# Minibinder design against TsaE

The target is the bacterial tRNA threonylcarbamoyladenosine biosynthesis protein TsaE.

Target sequence: MSELIVNLHTEKATNQFGKIISKLIKVGDIIFLSGEMGSGKTFLARSIITSLLKEEIEIPSPTFTIIQEYECKEFTIAHADLYRIKNKNELEALGIDEILEKGSILIEWPEKLKNIYENDTLEIKFLEIKDKKSLSLVNIKGWKKRIEILKSKKYG

Starting binder: PLTPALRHARRRIAEAEREFERAVGRGEDLEEALRRVPRELHRALAEALASIPDDDRANFPAFLLAQRRAYELLRRLHARVREQRRRRAQ

In silico complex, binder last:
Amino acid sequence: MSELIVNLHTEKATNQFGKIISKLIKVGDIIFLSGEMGSGKTFLARSIITSLLKEEIEIPSPTFTIIQEYECKEFTIAHADLYRIKNKNELEALGIDEILEKGSILIEWPEKLKNIYENDTLEIKFLEIKDKKSLSLVNIKGWKKRIEILKSKKYG
Amino acid sequence: PLTPALRHARRRIAEAEREFERAVGRGEDLEEALRRVPRELHRALAEALASIPDDDRANFPAFLLAQRRAYELLRRLHARVREQRRRRAQ
């Protein structure tokens, strides 16, 4: 069930999209990034985080750290890759509940977290349609108006 | 038994915690710590995770707990520096 398809053909367009998303994120938000390895999930996550921090820093892939937290002026943004997580005890050890009380989280490989939280949630699916990369934005909860804002913008 | 890299990461976290507590107790400026400590802990955690095979269900939960402990310290460090900055702005 897709509510918006976005075609991002360049890194510049992806960065513009990430900047707009960063302005719409609220405390308590969960953003799922789903798609195949190499589809651009980490690149978009970095773009969002860099825009929130307002500085160009090296943001490593969470594949090597599972979860990384970044302190913004008024809240925390976290970036997690759940590929290696196998069970609920390991999920609990990440402290996601505590993060969501004061910030938001971008989650790669989100399947084990679906339907666990009642928080506002956006899913961004990375798709390839006829050799072109597209994003499908799905309002899981609480993003209906924010998706309309994203629909009104131009990327590229 | 824990991998050498995971043991090292846990030691670095414990050392950073003690250094933080001492600096807070002495009222020391923590701006330099805020630049240095996150990089040190991230490096140690990355090395620890790299030392843990995908099927190692003993070390991997221990790594997750170490990571959570490290980020708890980093949150406290950020909060303390924000407070120091506010006091200087008054």

All structures and effects described here are model predictions, plausible but untested by experiment.

## Round 1: Phe63Thr

Binder Phe63, in helix 3, rests against target Thr65 and Ile66. With threonine there, predicted affinity falls sharply, and the model cannot place the binder reliably. A small polar side chain probably cannot replace the ring's hydrophobic cover of this loop. The starting design remains the current lead.

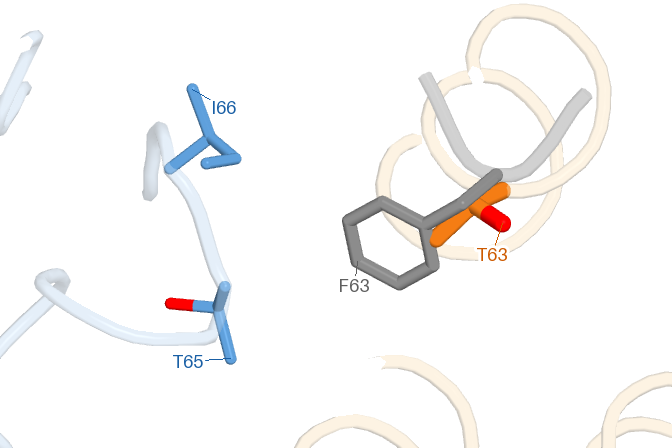
Phe63Thr beside target Thr65 and Ile66, with the old side chain gray, the new one orange and the target blue. Throughout, dashed lines are the polar contacts of just the one model drawn; some don't hold up in repeat predictions, and the text doesn't count them.

## Round 2: Tyr71Arg

Binder Tyr71, in helix 3, lies against target strand residues Gln68 and Glu69. Arginine is predicted to improve binding greatly and is carried forward. It contacts target Ile67, forms a salt bridge with Glu69 and hydrogen-bonds to the Leu94 backbone. Its long, positively charged side chain seems well matched to this acidic site.

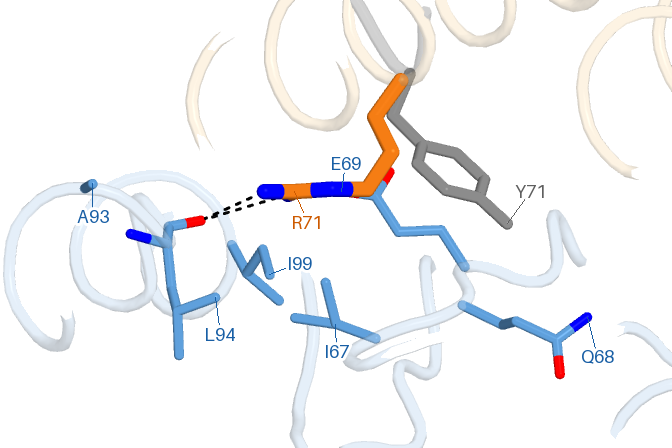
Tyr71Arg with target Ile67, Gln68, Glu69 and Leu94.

## Round 3: Pro53Val and Glu72Gln

Binder loop residue Pro53 makes a backbone hydrogen bond to target Arg84, while Glu72, in helix 3, sits near the like-charged target Glu98. Predicted affinity holds steady, so neither change is kept. Val53 only grazes Arg84, and Gln72 removes the repulsion without forming a real contact. A loss and a gain may cancel.

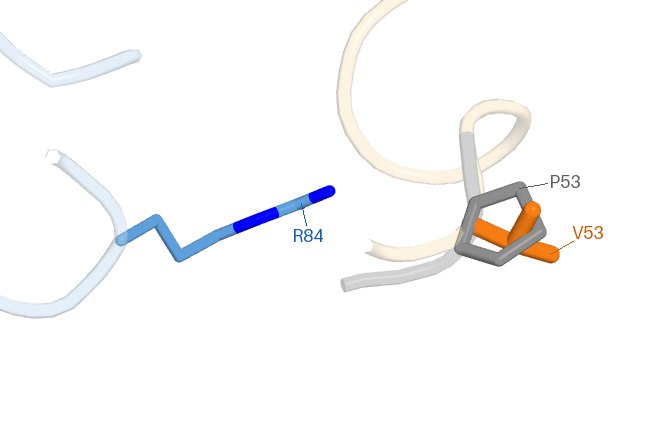
Pro53Val next to target Arg84.

## Round 4: Ile52Leu and Arg75Val

The backbone of binder loop residue Ile52 hydrogen-bonds to target Arg84, and Arg75, in helix 3, pairs with target Glu69 and Glu98. The changes are predicted to impair binding severely and are dropped. Leu52 keeps the hydrogen bond, but Val75 merely touches Glu69. The lost salt bridges are the likelier cause, though binder Leu49 and Leu64 also lose some packing.

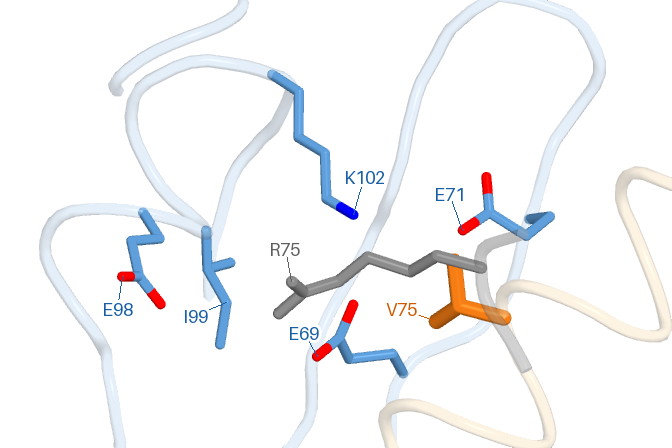
Arg75Val with target Glu69 and Glu98.

## Round 5: Gln67Asn and Glu72Arg

In helix 3, binder Gln67 touches target Ile67 and hydrogen-bonds to its backbone, while Glu72 still faces target Glu98. Predicted affinity rises, making this the current lead. Asn67 hydrogen-bonds to the backbones of target Thr65 and Ile67 and to the Thr65 side chain. Arg72 turns repulsion from Glu98 into a salt bridge. Either change could account for the gain.

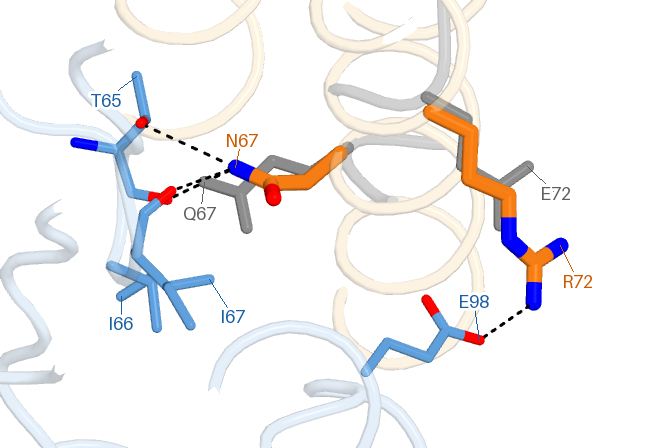
Gln67Asn and Glu72Arg with target Thr65, Ile67 and Glu98.

## Round 6: Asn67Val

Binder Asn67 hydrogen-bonds to target Thr65 and Ile67. Valine brings a steep fall in predicted affinity, so asparagine stays. Val67 hardly reaches either residue. Unlike glutamine and asparagine, it has no side-chain amide, which probably leaves the target's backbone groups without a partner.

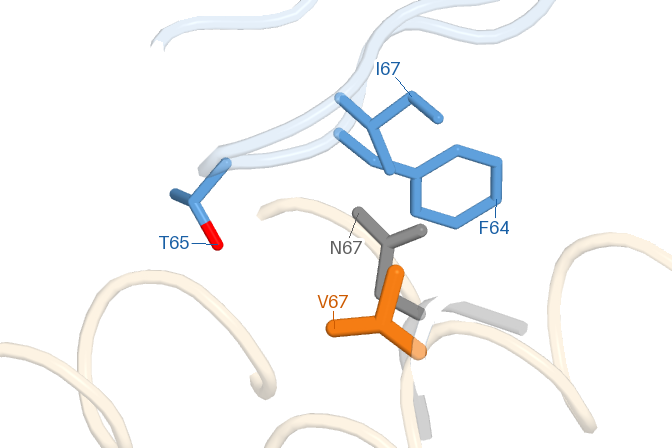
Asn67Val beside target Thr65 and Ile67.

## Round 7: Arg71Glu

Binder Arg71 engages target Ile67, Glu69 and the Leu94 backbone. Reversing its charge is predicted to impair binding badly, and arginine is retained. The new glutamate touches target Gln68 but lies close to Glu69, and the binder shifts position. Repulsion in place of a salt bridge is the likely reason.

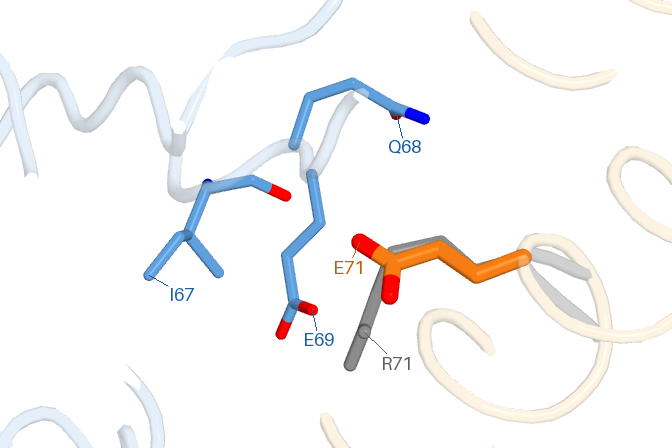
Arg71Glu with target Ile67, Gln68 and Glu69, the old binder overlaid on the new pose.

## Round 8: His8Arg and Ala46Val

Binder His8, in helix 1, has no lasting target contact, and Ala46, in helix 2, touches target Thr63. Predicted affinity is essentially unchanged, as is the current lead. Arg8 also makes no stable contact, while Val46 meets target Phe64 instead. Any packing gain may be offset by binder Asn67 losing its hydrogen bond to the Thr65 side chain.

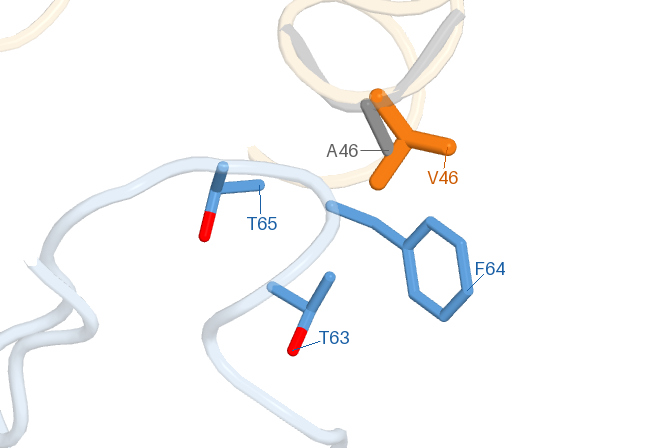
Ala46Val near target Thr63, Phe64 and Thr65.

## Round 9: Pro4Arg and Pro61Tyr

Binder Pro4, in helix 1, makes no consistent target contact, and Pro61, in helix 3, just brushes target Glu90. Predicted affinity falls a long way, and the pair is discarded. The model finds no dependable binding arrangement, so contacts cannot explain the loss or assign it to either change.

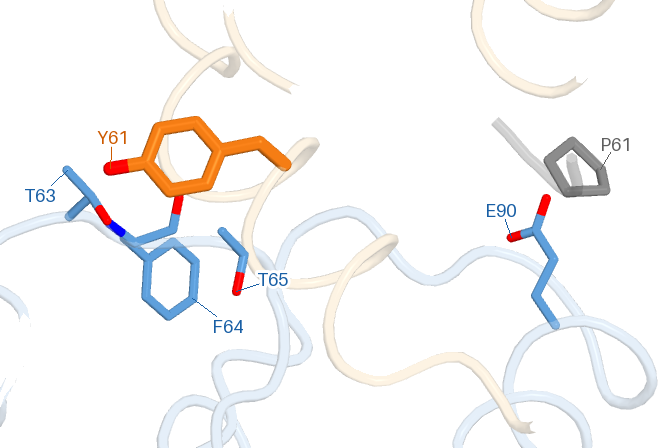
Pro61Tyr overlaid on the earlier design's pose, with target Phe64, Thr65 and Glu90.

## Round 10: Ala46Val and Pro61Tyr

Binder Ala46 touches target Thr63, and Pro61 scarcely reaches target Glu90. Together, these changes are predicted to improve binding, and the design becomes the current lead. Val46 contacts target Thr63 and Thr65, while Tyr61 lies across target helix residues Asn89, Glu90 and Ala93. The larger side chains probably bury more surface. Tyr61 is tolerated here, which casts suspicion on Pro4Arg in round 9.

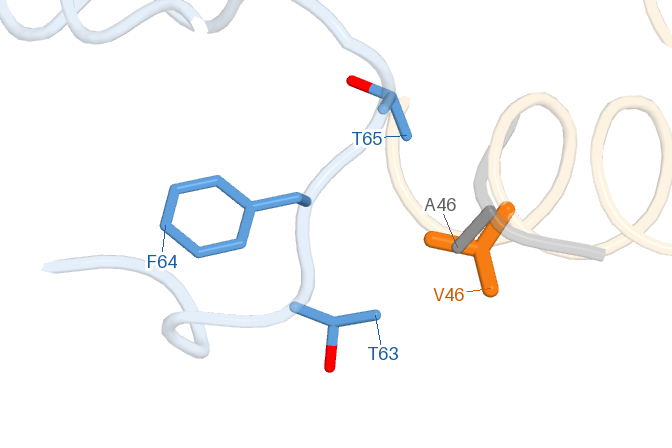
Ala46Val against target Thr63, Phe64 and Thr65.

## Round 11: Val46Ala and His78Tyr

Binder Val46 contacts target Thr63 and Thr65, and His78, in helix 3, leans on target Glu71. Predicted affinity stays level, and the current lead stands. Ala46 nearly loses its contacts, while Tyr78 packs as histidine does. This hints that Tyr61 contributes more than Val46 in round 10, although neither is tested alone.

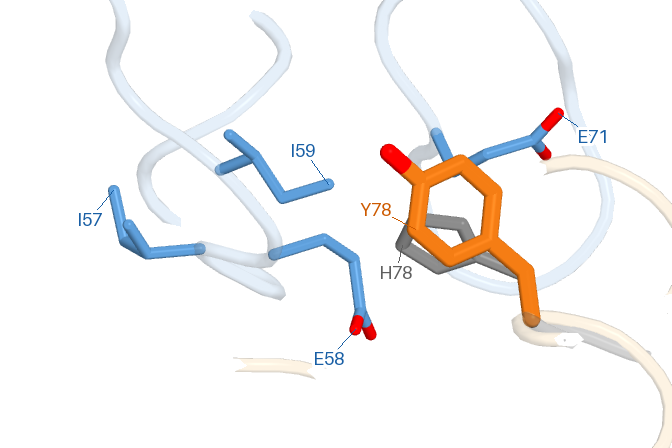
His78Tyr with target Ile57, Ile59 and Glu71.

## Round 12: Phe60Gln

Binder Phe60, in helix 3, nestles among target Ile66, Arg84, Ile85 and Glu90. Glutamine makes little difference to predicted affinity and is not adopted. It makes only faint contact, and binder Asp54 loses its salt bridge to Arg84, though binder Leu49 now touches that residue. The contacts do not explain why these losses cost so little.

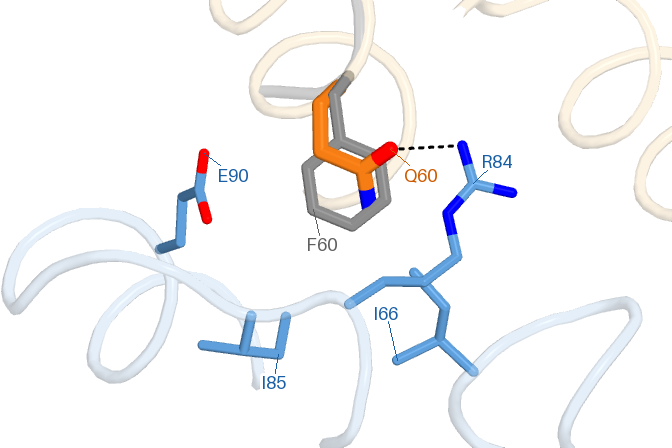
Phe60Gln among target Ile66, Arg84, Ile85 and Glu90.

## Round 13: Ile52Glu and His78Gln

Binder Ile52 holds target Arg84 through a backbone hydrogen bond, and His78 touches target Glu71. Predicted affinity falls, so both original residues stay. Glu52 loses that bond and, despite its charge, forms no salt bridge. Gln78 gains a hydrogen bond to Glu71, but binder Arg82 loses its bond to the target Lys73 backbone. The losses may outweigh the gain, with either change responsible.

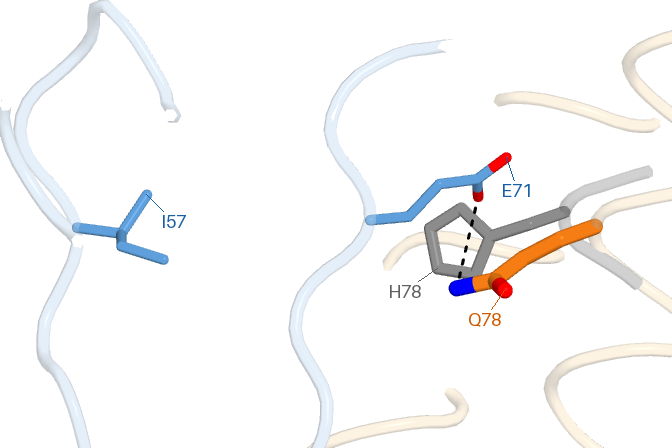
His78Gln with target Ile57 and Glu71.

## Round 14: Pro53Ala and Arg71Val

Binder Pro53 now only skims target Arg84, whereas Arg71 engages target Ile67, Glu69 and Leu94. This pair is predicted to impair binding greatly and is set aside. Ala53 stays marginal. Val71 touches Glu69 but cannot supply the salt bridge or the hydrogen bond to Leu94, and polar contacts from binder Asp54 and Asn67 also lapse. Given rounds 2 and 7, losing arginine is the probable cause.

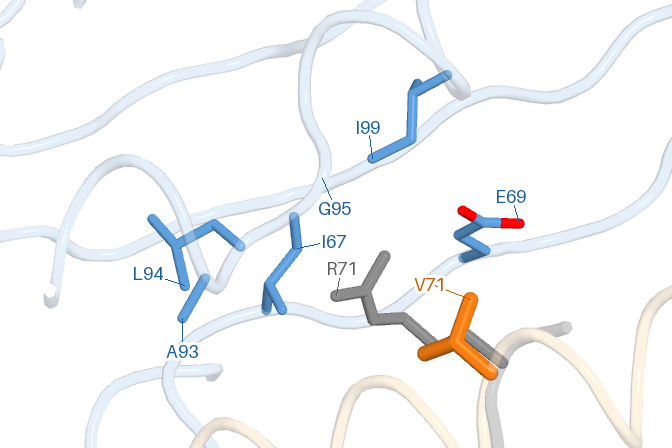
Arg71Val with target Ile67, Glu69 and Leu94.

## Round 15: Arg68Asn and Arg72His

Binder Arg68, in helix 3, hydrogen-bonds to the target Glu92 backbone, touches Gly95 and, like binder Arg72, pairs with target Glu98. Predicted affinity barely moves, and the current lead is kept. Asn68 hydrogen-bonds to the target Ala93 backbone, while His72 has no persistent contact. The lost salt bridges may be dispensable because binder Arg75 also serves Glu98 in the current lead.

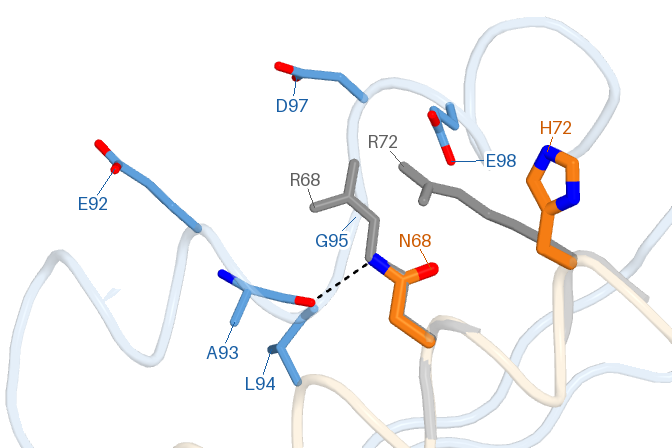
Arg68Asn and Arg72His with target Glu92, Ala93, Gly95 and Glu98.

## Final design

The best design comes from round 10 and carries Ala46Val, Pro61Tyr, Gln67Asn, Tyr71Arg and Glu72Arg. Its predicted affinity is far above that of the starting binder, and its interface is modelled with confidence.

Final binder: PLTPALRHARRRIAEAEREFERAVGRGEDLEEALRRVPRELHRALVEALASIPDDDRANFYAFLLANRRARRLLRRLHARVREQRRRRAQ

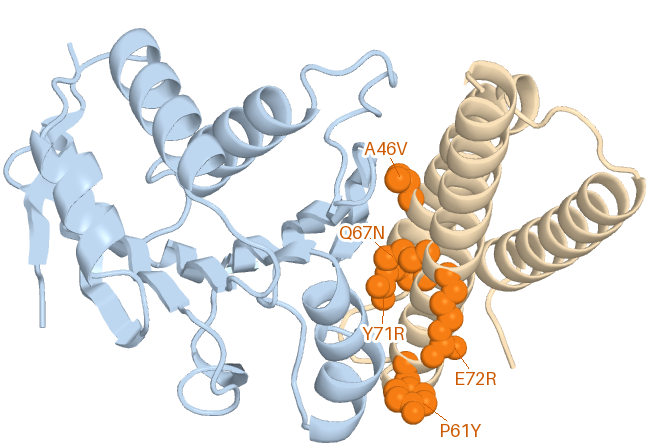
The final complex, with the target pale blue, the binder pale orange and the side chains that differ from the start as orange spheres.

## What TsaE wants from a binder

The predictions favor an interface carried by binder helix 3. The clearest preferences are arginine at 71 for target Glu69 and the Leu94 backbone, an amide at 67 for the backbone of target Thr65 and Ile67, and a large hydrophobic residue such as phenylalanine at 63 over target Thr65 and Ile66.

Paired changes give more tentative support to binder Arg75 facing target Glu69 and Glu98, Tyr61 against target Asn89, Glu90 and Ala93, and Ile52 with its backbone bond to target Arg84. Binder positions 46, 60, 68 and 72 appear more forgiving.

The predictions argue against an acidic residue at binder position 71, valine at 67, 71 or 75, and threonine at 63. Replacing binder Pro4 also looks risky, even though it has no stable contact with the target.